# Nanobody mutations against a response regulator receiver protein

The binder, a nanobody, covered a patch of helices and adjoining loops on a response regulator receiver protein from *Fischerella thermalis*. All structures and changes in binding were computed, not measured.

Target: MKKILLIDDNKDFRSEICQSLIKMNFHVTEAANSFVGLQLAKEHYSNLNLIICDIDMPKLDGYIIFNELRKTFKITQVPFIFLTSSGKYESHKKAIEMGAKYYLIKSLDLYKILHIICTYLITQN

Starting binder: QVQLVESGGGLVQPGRSLRLSCAASGYDISGSFAAWYRQAPGKQRELVASIMSEDYPFYADSVKGRFTISRDNGKNTVYLQMNSLKPEDTAVYYCNVAANGYWGQGTQVTVSS

Structure prediction before any mutation:
């Protein structure tokens, strides 16, 4: 069973994504804030297939979490999908150059977001 | 018990068409993720097309414009219409429903002159 860590402080969005992914036979661990999210990511990094992370969180943003995990585990290939409330052009380019798999805007149709996530996970070994 | 029965594969000449069918039983495909994958000899299994809703399909770049995924909720069946077939489309095609859930046994498609 593929395992996802979902880090997002928006309860309604987080719950909707999580329930949908569980219905698609993924195991989802949730974190409602960046500190819990980083801790769970460090504890479970080698067992995760995907980290989905909100960028716009207070104190520890999603970029900081990404960088901390890459430093700590360096060659571990757990992919990241970033979510954001806004689509800043420089932020999108920077995220992809850092190695994020996708940079998604939360205002997208939920089915489009889920489609991208599910398609990615099914195609990974 | 969930069962997926694939059909419609075969040997065809380049440029021809085939329609693959995946009839599901024991699972209602309405509103669910459904996909077609393919695996050529010596290659990794790759996504060909997927659909989450009637209006939101996804296609691999190599098949865009030639293949169409669809489903018939009344027949609980997923389809892949394959037009303008090329030799590089030769593979075993697998149906998948519920993402990390269920797989069919595969149907061979061979495109050869």
């Amino acid at each position: 069973m593929k395992k996802i860590l979902l880090i997002d402080d928006n309860k309604d969005f987080r719950s909707e994504i999580c329930q949908s992914l569980i219905k698609m036979n993924f195991h989802v661990t949730e974190a409602a804030n960046s500190f819990v999210g980083l801790q769970l990511a460090k504890e479970h990094y080698s067992n995760l297939n995907l980290i989905i992370c909100d960028i716009d969180m207070p104190k520890l943003d999603g970029y900081i979490i990404f960088n901390e995990l890459r430093k700590t585990f360096k060659i571990t290939q757990v992919p990241f999908i970033f979510l954001t409330s806004s689509g800043k052009y420089e932020s999108h380019k920077k995220a992809i150059e850092m190695g994020a798999k996708y940079y998604l805007i939360k205002s997208l149709d939920l089915y489009k977001i889920l489609h991208i996530i599910c398609t990615y996970l099914i195609t990974q070994n | 018990q969930v069962q997926l029965v694939e059909s419609g594969g075969g040997l065809v000449q380049p440029g021809r068409s085939l329609r693959l069918s995946c009839a599901a039983s024991g699972y209602d495909i309405s509103g669910s993720f459904a996909a077609w994958y393919r695996q050529a000899p010596g290659k990794q299994r790759e996504l060909v097309a997927s659909i989450m809703s009637e209006d939101y399909p996804f296609y691999a770049d190599s098949v865009k414009g030639r293949f169409t995924i669809s489903r018939d909720n009344g027949k609980n069946t997923v389809y892949l219409q394959m037009n303008s077939l090329k030799p590089e489309d030769t593979a075993v095609y697998y149906c998948n429903v519920a993402a990390n859930g269920y797989w069919g046994q595969g149907t061979q498609v061979t495109v050869s002159s």

Residues were numbered sequentially, not by an antibody scheme. At the start, binder F33 lay against target C118, M52 against M24, Y111, L114 and H115, and framework residues Y37 and W103 against I122. Each step mutated the working design, the best binder up to that point.

## Step 1: G31N, S53L, E54D

G31N, S53L and E54D in the binder were expected to raise affinity greatly. None of these positions had held a steady contact. Now L53 in CDR2 packed against target S20, K23 and M24, plausibly burying nonpolar surface, while the shorter D54 hydrogen-bonded to Y111. N31 in CDR1 only grazed K23 and M24.

The pose also shifted: binder S32 replaced A98 as a hydrogen-bond partner of target N25, N96 reached I122, and A99 and N100 lost contacts with M24. All three mutations entered the working design, their separate contributions unresolved.

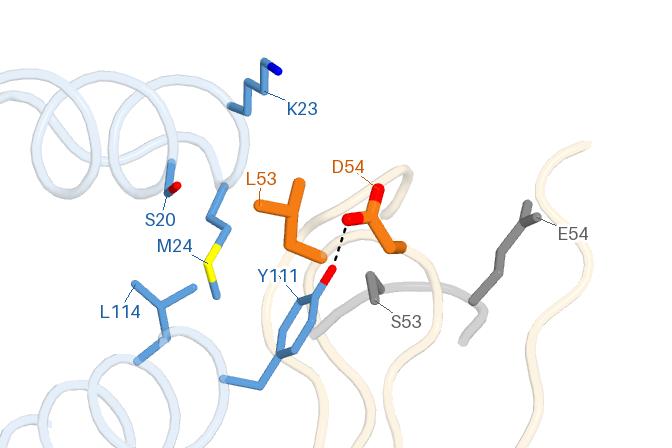
S53L and E54D near target S20, K23, M24, Y111 and L114, with the old binder overlaid on the new pose (old side chains gray, new orange, target blue). Each close-up shows one of several predicted models, with close polar atoms joined by dashes; the text follows the consensus of the predictions, so the two can differ.

## Step 2: D54F, Y56M, F58N

CDR2 was modified through D54F, Y56M and F58N, and predicted affinity fell sharply. No reliable pose emerged. Binder D54 and Y56 had engaged target Y111, and F58 had touched H115. Phenylalanine could not reproduce the aspartate's hydrogen bond, one possible cause.

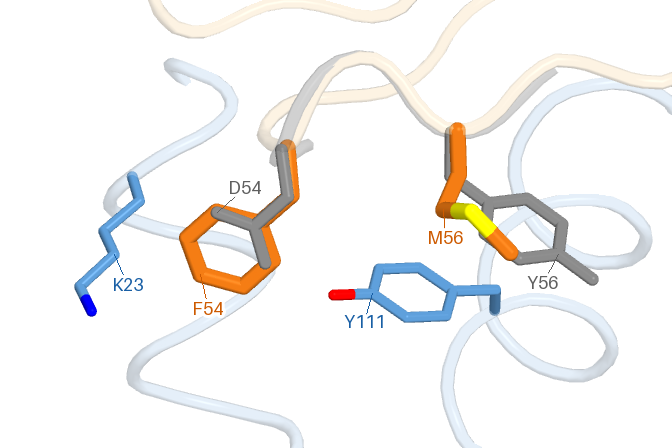
D54F and Y56M overlaid on the earlier pose, near target K23 and Y111.

## Step 3: P57T, N100A

With P57T and N100A, binding would probably have been severely compromised. The variant could not be placed with confidence. Binder N100 in CDR3 had rested against target K2. P57 had no steady contact, but its rigid ring may have shaped CDR2.

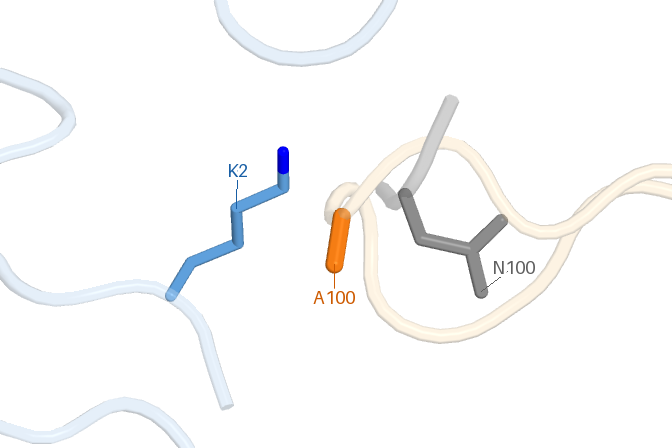
N100A overlaid on the earlier pose, near target K2.

## Step 4: S30G, N100A

S30G and N100A were expected to raise affinity. Binder position 30 lost a marginal contact with target N25, and A100 only brushed K2. Elsewhere, F33 gained M24 and H115 and A98 gained F26, while A99 left C118. Smaller side chains may have let the loops settle. Both mutations were kept, which made P57T the likelier liability in step 3.

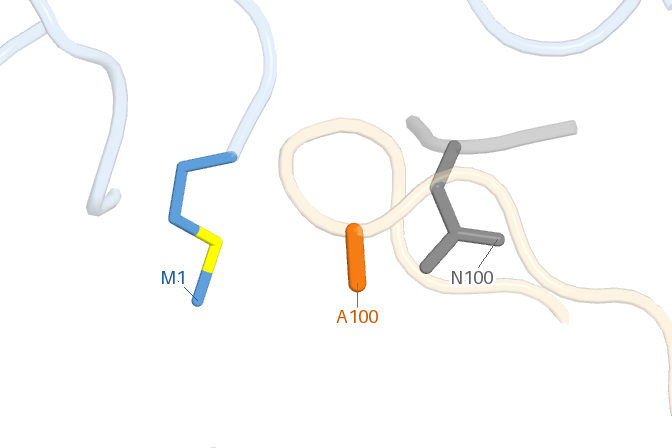
N100A near target M1, with the old binder overlaid on the new pose.

## Step 5: D28E, F58N

The binder received D28E and F58N, and predicted affinity held about steady. Position 28 in CDR1 lost a backbone hydrogen bond to target N25, while N58 still packed against H115. Position 58 apparently needed no aromatic ring, pointing to positions 54 and 56 in step 2. Neither mutation was kept.

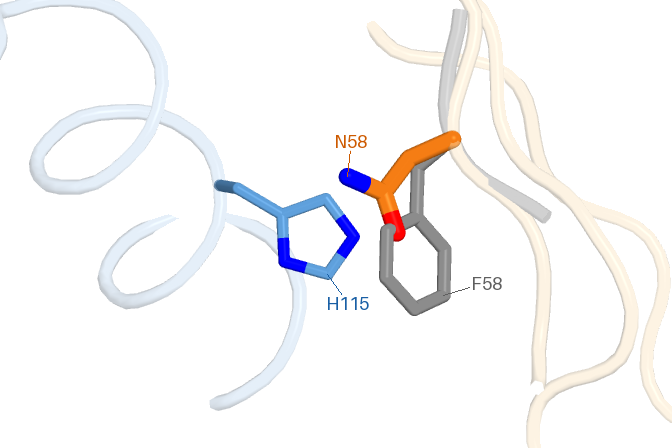
F58N beside target H115.

## Step 6: S32A, Y56K

Had S32A and Y56K been made, binding would probably have weakened greatly. No dependable pose was found. The binder lost both the serine whose hydroxyl could bond to target N25 and the ring that lay against Y111, and either could have mattered.

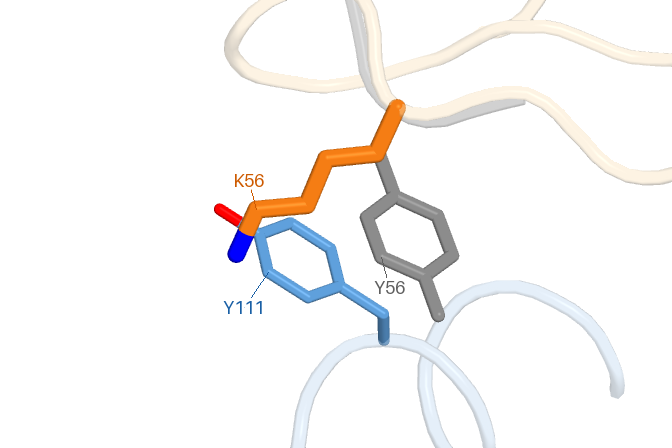
Y56K overlaid on the earlier pose, near target Y111.

## Step 7: F33H, F58Q, N96F

F33H, F58Q and N96F were expected to lower affinity steeply. The binding mode became uncertain. Binder F33 had sat centrally among target M24, H115, C118, T119 and I122, a largely nonpolar site that may have suited histidine poorly. F96 could have crowded I122, which N96 already touched. Q58 replaced the ring beside H115.

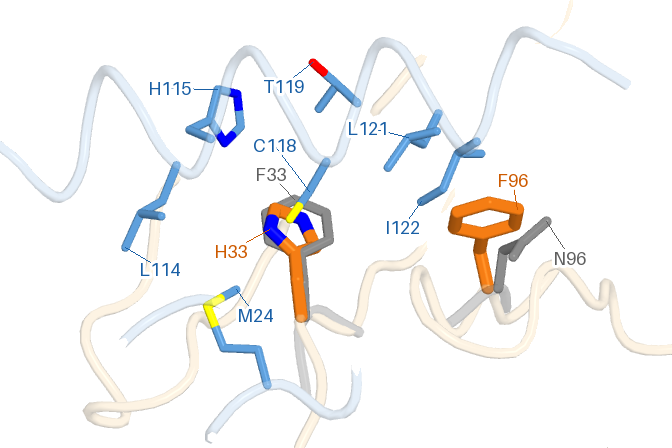
F33H and N96F overlaid on the earlier pose, near target M24, H115, C118, T119 and I122.

## Step 8: S32V, F58L

S32V and F58L were introduced, and modelled affinity dropped far. Binder V32 packed against target K23 and M24 instead of bonding to N25, and L58 touched H115 and T119. In the shifted pose, Y37 gained hydrogen bonds to T123, but Y27 and D28 left N25 and F33 left M24. The added packing apparently could not replace CDR1's polar attachment.

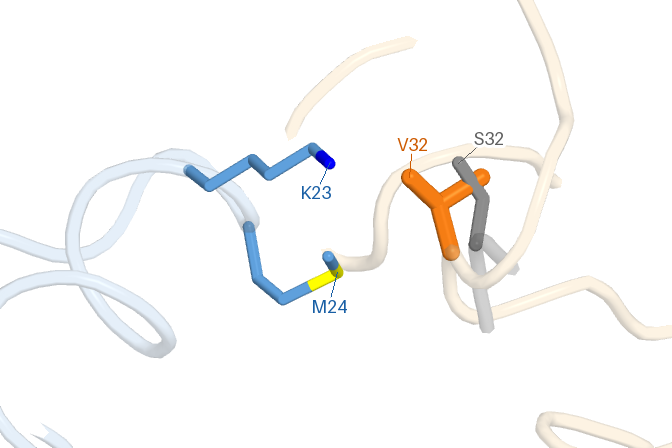
S32V near target K23 and M24, with the old binder overlaid on the new pose.

## Step 9: A35P, L53E, A98N

With A35P, L53E and A98N, binding would likely have suffered badly. The model gave no trustworthy pose. Binder L53 had covered target S20, K23 and M24, and A98 had fitted against F26, C118 and I122, so both nonpolar contacts faced polar replacements. Proline at 35, where alanine had grazed I122, may also have distorted the strand.

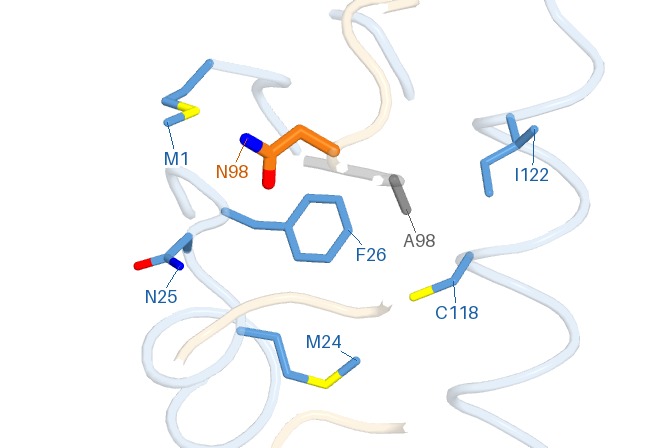
A98N overlaid on the earlier pose, near target M24, N25, F26, C118 and I122.

## Step 10: D28T, A34V

D28T and A34V in CDR1 were expected to increase affinity. Binder T28 only skimmed target N25, where D28 had made a backbone hydrogen bond, and position 34 had no steady contact before or after. The contacts did not explain the gain. Both mutations joined the working design.

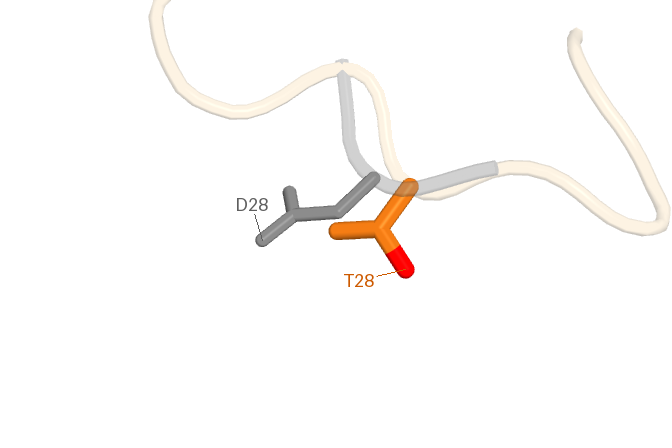
D28T, with no target residue close enough to be drawn.

## Step 11: Y27F, Y56S

The binder was altered by Y27F and Y56S, and predicted affinity fell steeply. Its placement became unreliable. Binder Y27 had packed against target M1 and hydrogen-bonded to N25, possibly through the hydroxyl that phenylalanine lacks. Serine at 56 removed the ring next to Y111.

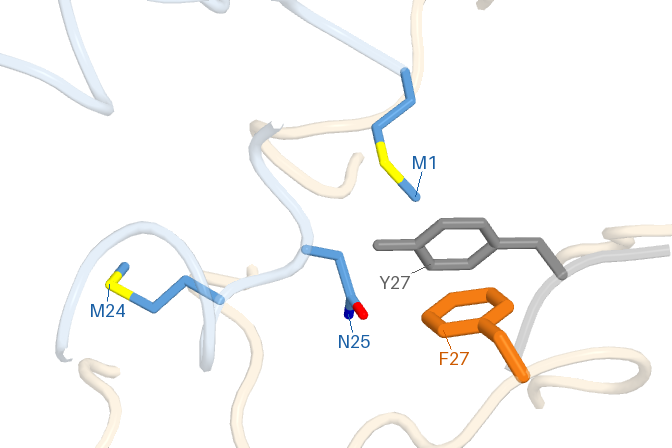
Y27F near target M1, M24 and N25.

## Step 12: I29L, F58N

Had I29L and F58N been made, binding would probably have been essentially untouched. Binder L29 grazed target N25 as isoleucine had, and N58 again maintained contact with H115, consistent with step 5. The working design was unchanged.

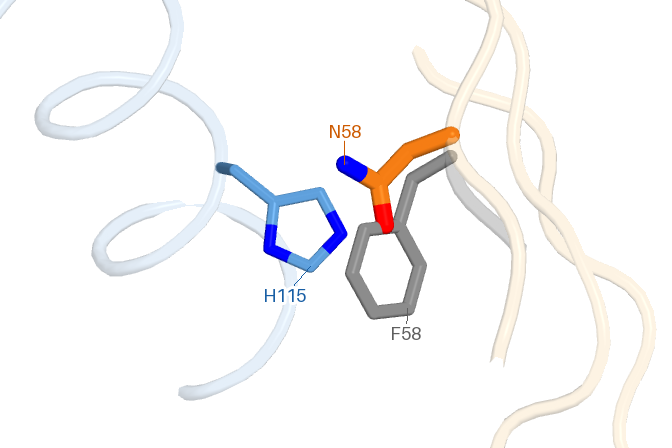
F58N next to target H115.

## Step 13: N31G, D54G

N31G and D54G were expected to reduce affinity greatly. No credible pose remained. Binder N31 had only brushed target K23 and M24, and the starting design had glycine there, so losing D54's hydrogen bond and packing with Y111 seemed the likelier cause.

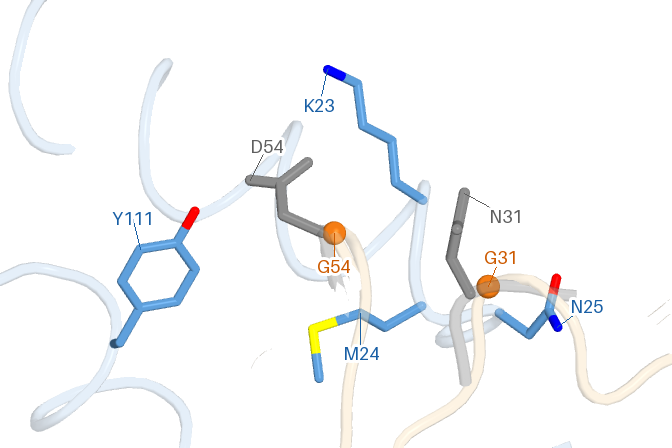
D54G and N31G overlaid on the earlier pose, near target K23, M24, N25 and Y111.

## Step 14: M52L, A99Y

M52L and A99Y were introduced, and computed affinity declined sharply. Binder L52 kept methionine's contacts with target Y111, L114 and H115 and added M24. Y99, however, lost alanine's backbone hydrogen bond with K2 and its packing against N25 and F26. Y27's bond to N25 also disappeared, as did packing by D54 on Y111 and A98 on C118. Tyrosine was perhaps too bulky for this CDR3 position.

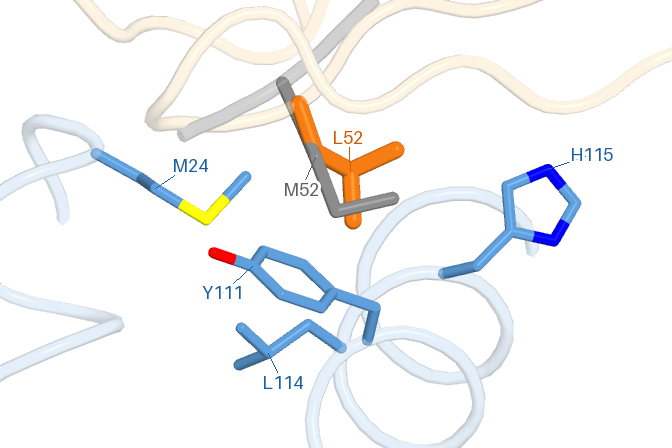
M52L among target M24, Y111, L114 and H115.

## Step 15: I29M, F33W

With I29M and F33W, binding would probably have been compromised. Binder M29 gained a backbone hydrogen bond to target N25, but W33 lost T119 while retaining phenylalanine's other contacts, and A98 left C118. The larger ring may have disturbed a close fit.

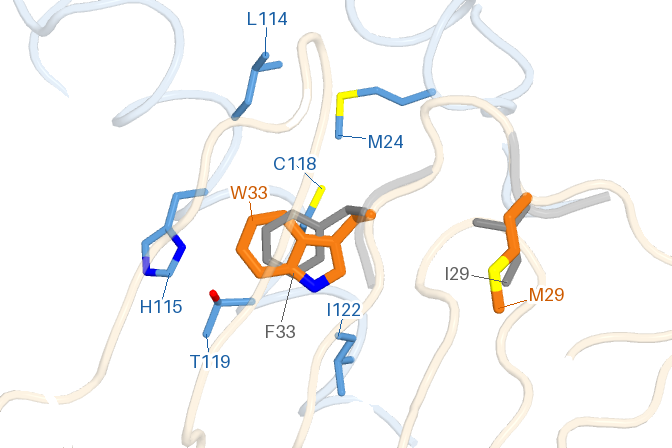
F33W and I29M, with target M24, L114, H115, C118, T119 and I122.

## Step 16: N31S, M52N

N31S and M52N were expected to lower affinity by a wide margin. The complex could not be modelled confidently. Binder N31's contacts had been marginal, whereas M52 had lain against target Y111, L114 and H115, a surface for which asparagine was plausibly too short and polar.

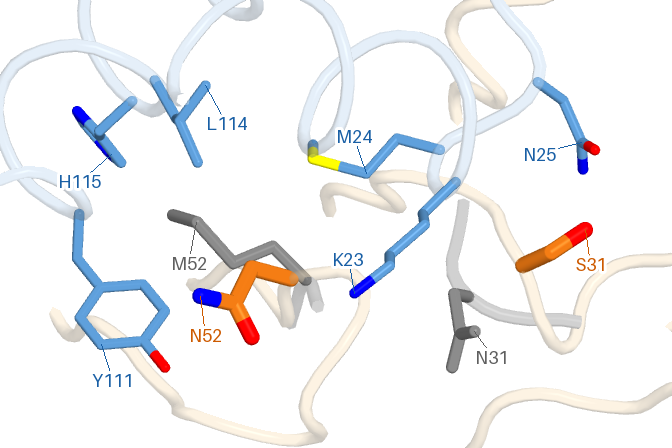
M52N and N31S overlaid on the earlier pose, near target K23, M24, N25, Y111, L114 and H115.

## Final design and target preferences

The best design came from step 10 and carried D28T, S30G, N31 in place of G31, A34V, S53L, E54D and N100A. It had a confidently modelled interface and was predicted to bind far better than the starting binder.

Final binder: QVQLVESGGGLVQPGRSLRLSCAASGYTIGNSFVAWYRQAPGKQRELVASIMLDDYPFYADSVKGRFTISRDNGKNTVYLQMNSLKPEDTAVYYCNVAAAGYWGQGTQVTVSS

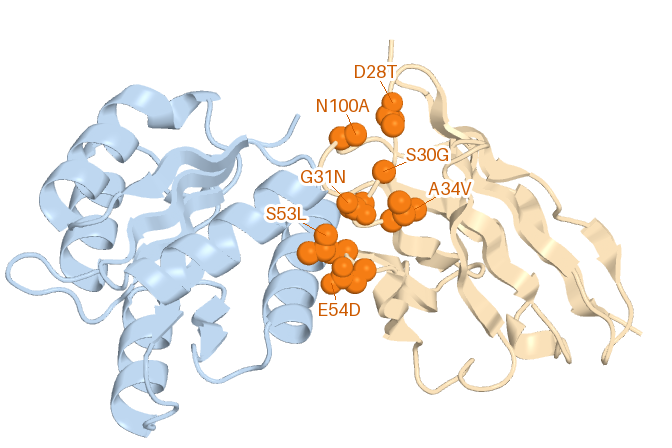
The final complex, with the target pale blue, the binder pale orange and side chains that differ from the start as orange spheres.

Because mutations came in groups, the preferences at individual positions remained inferences. The predictions favored a nonpolar center: binder F33 against target M24, H115, C118, T119 and I122, M52 against Y111, L114 and H115, and L53 against S20, K23 and M24. Binder Y37, N96 and W103 surrounded target I122.

At the edges, they favored hydrogen bonds from binder Y27 and S32 to target N25, and D54 with aromatic Y56 at target Y111. In CDR3, small alanines suited positions 98 and 99, the latter bonding to target K2 through its backbone. Position 58 accepted phenylalanine or asparagine.

The predictions argued against polar replacements at binder positions 33, 52, 53 and 98, added bulk at 33, 96 and 99, loss of hydrogen-bonding groups at 27, 32 and 54, and replacement of Y56 or P57.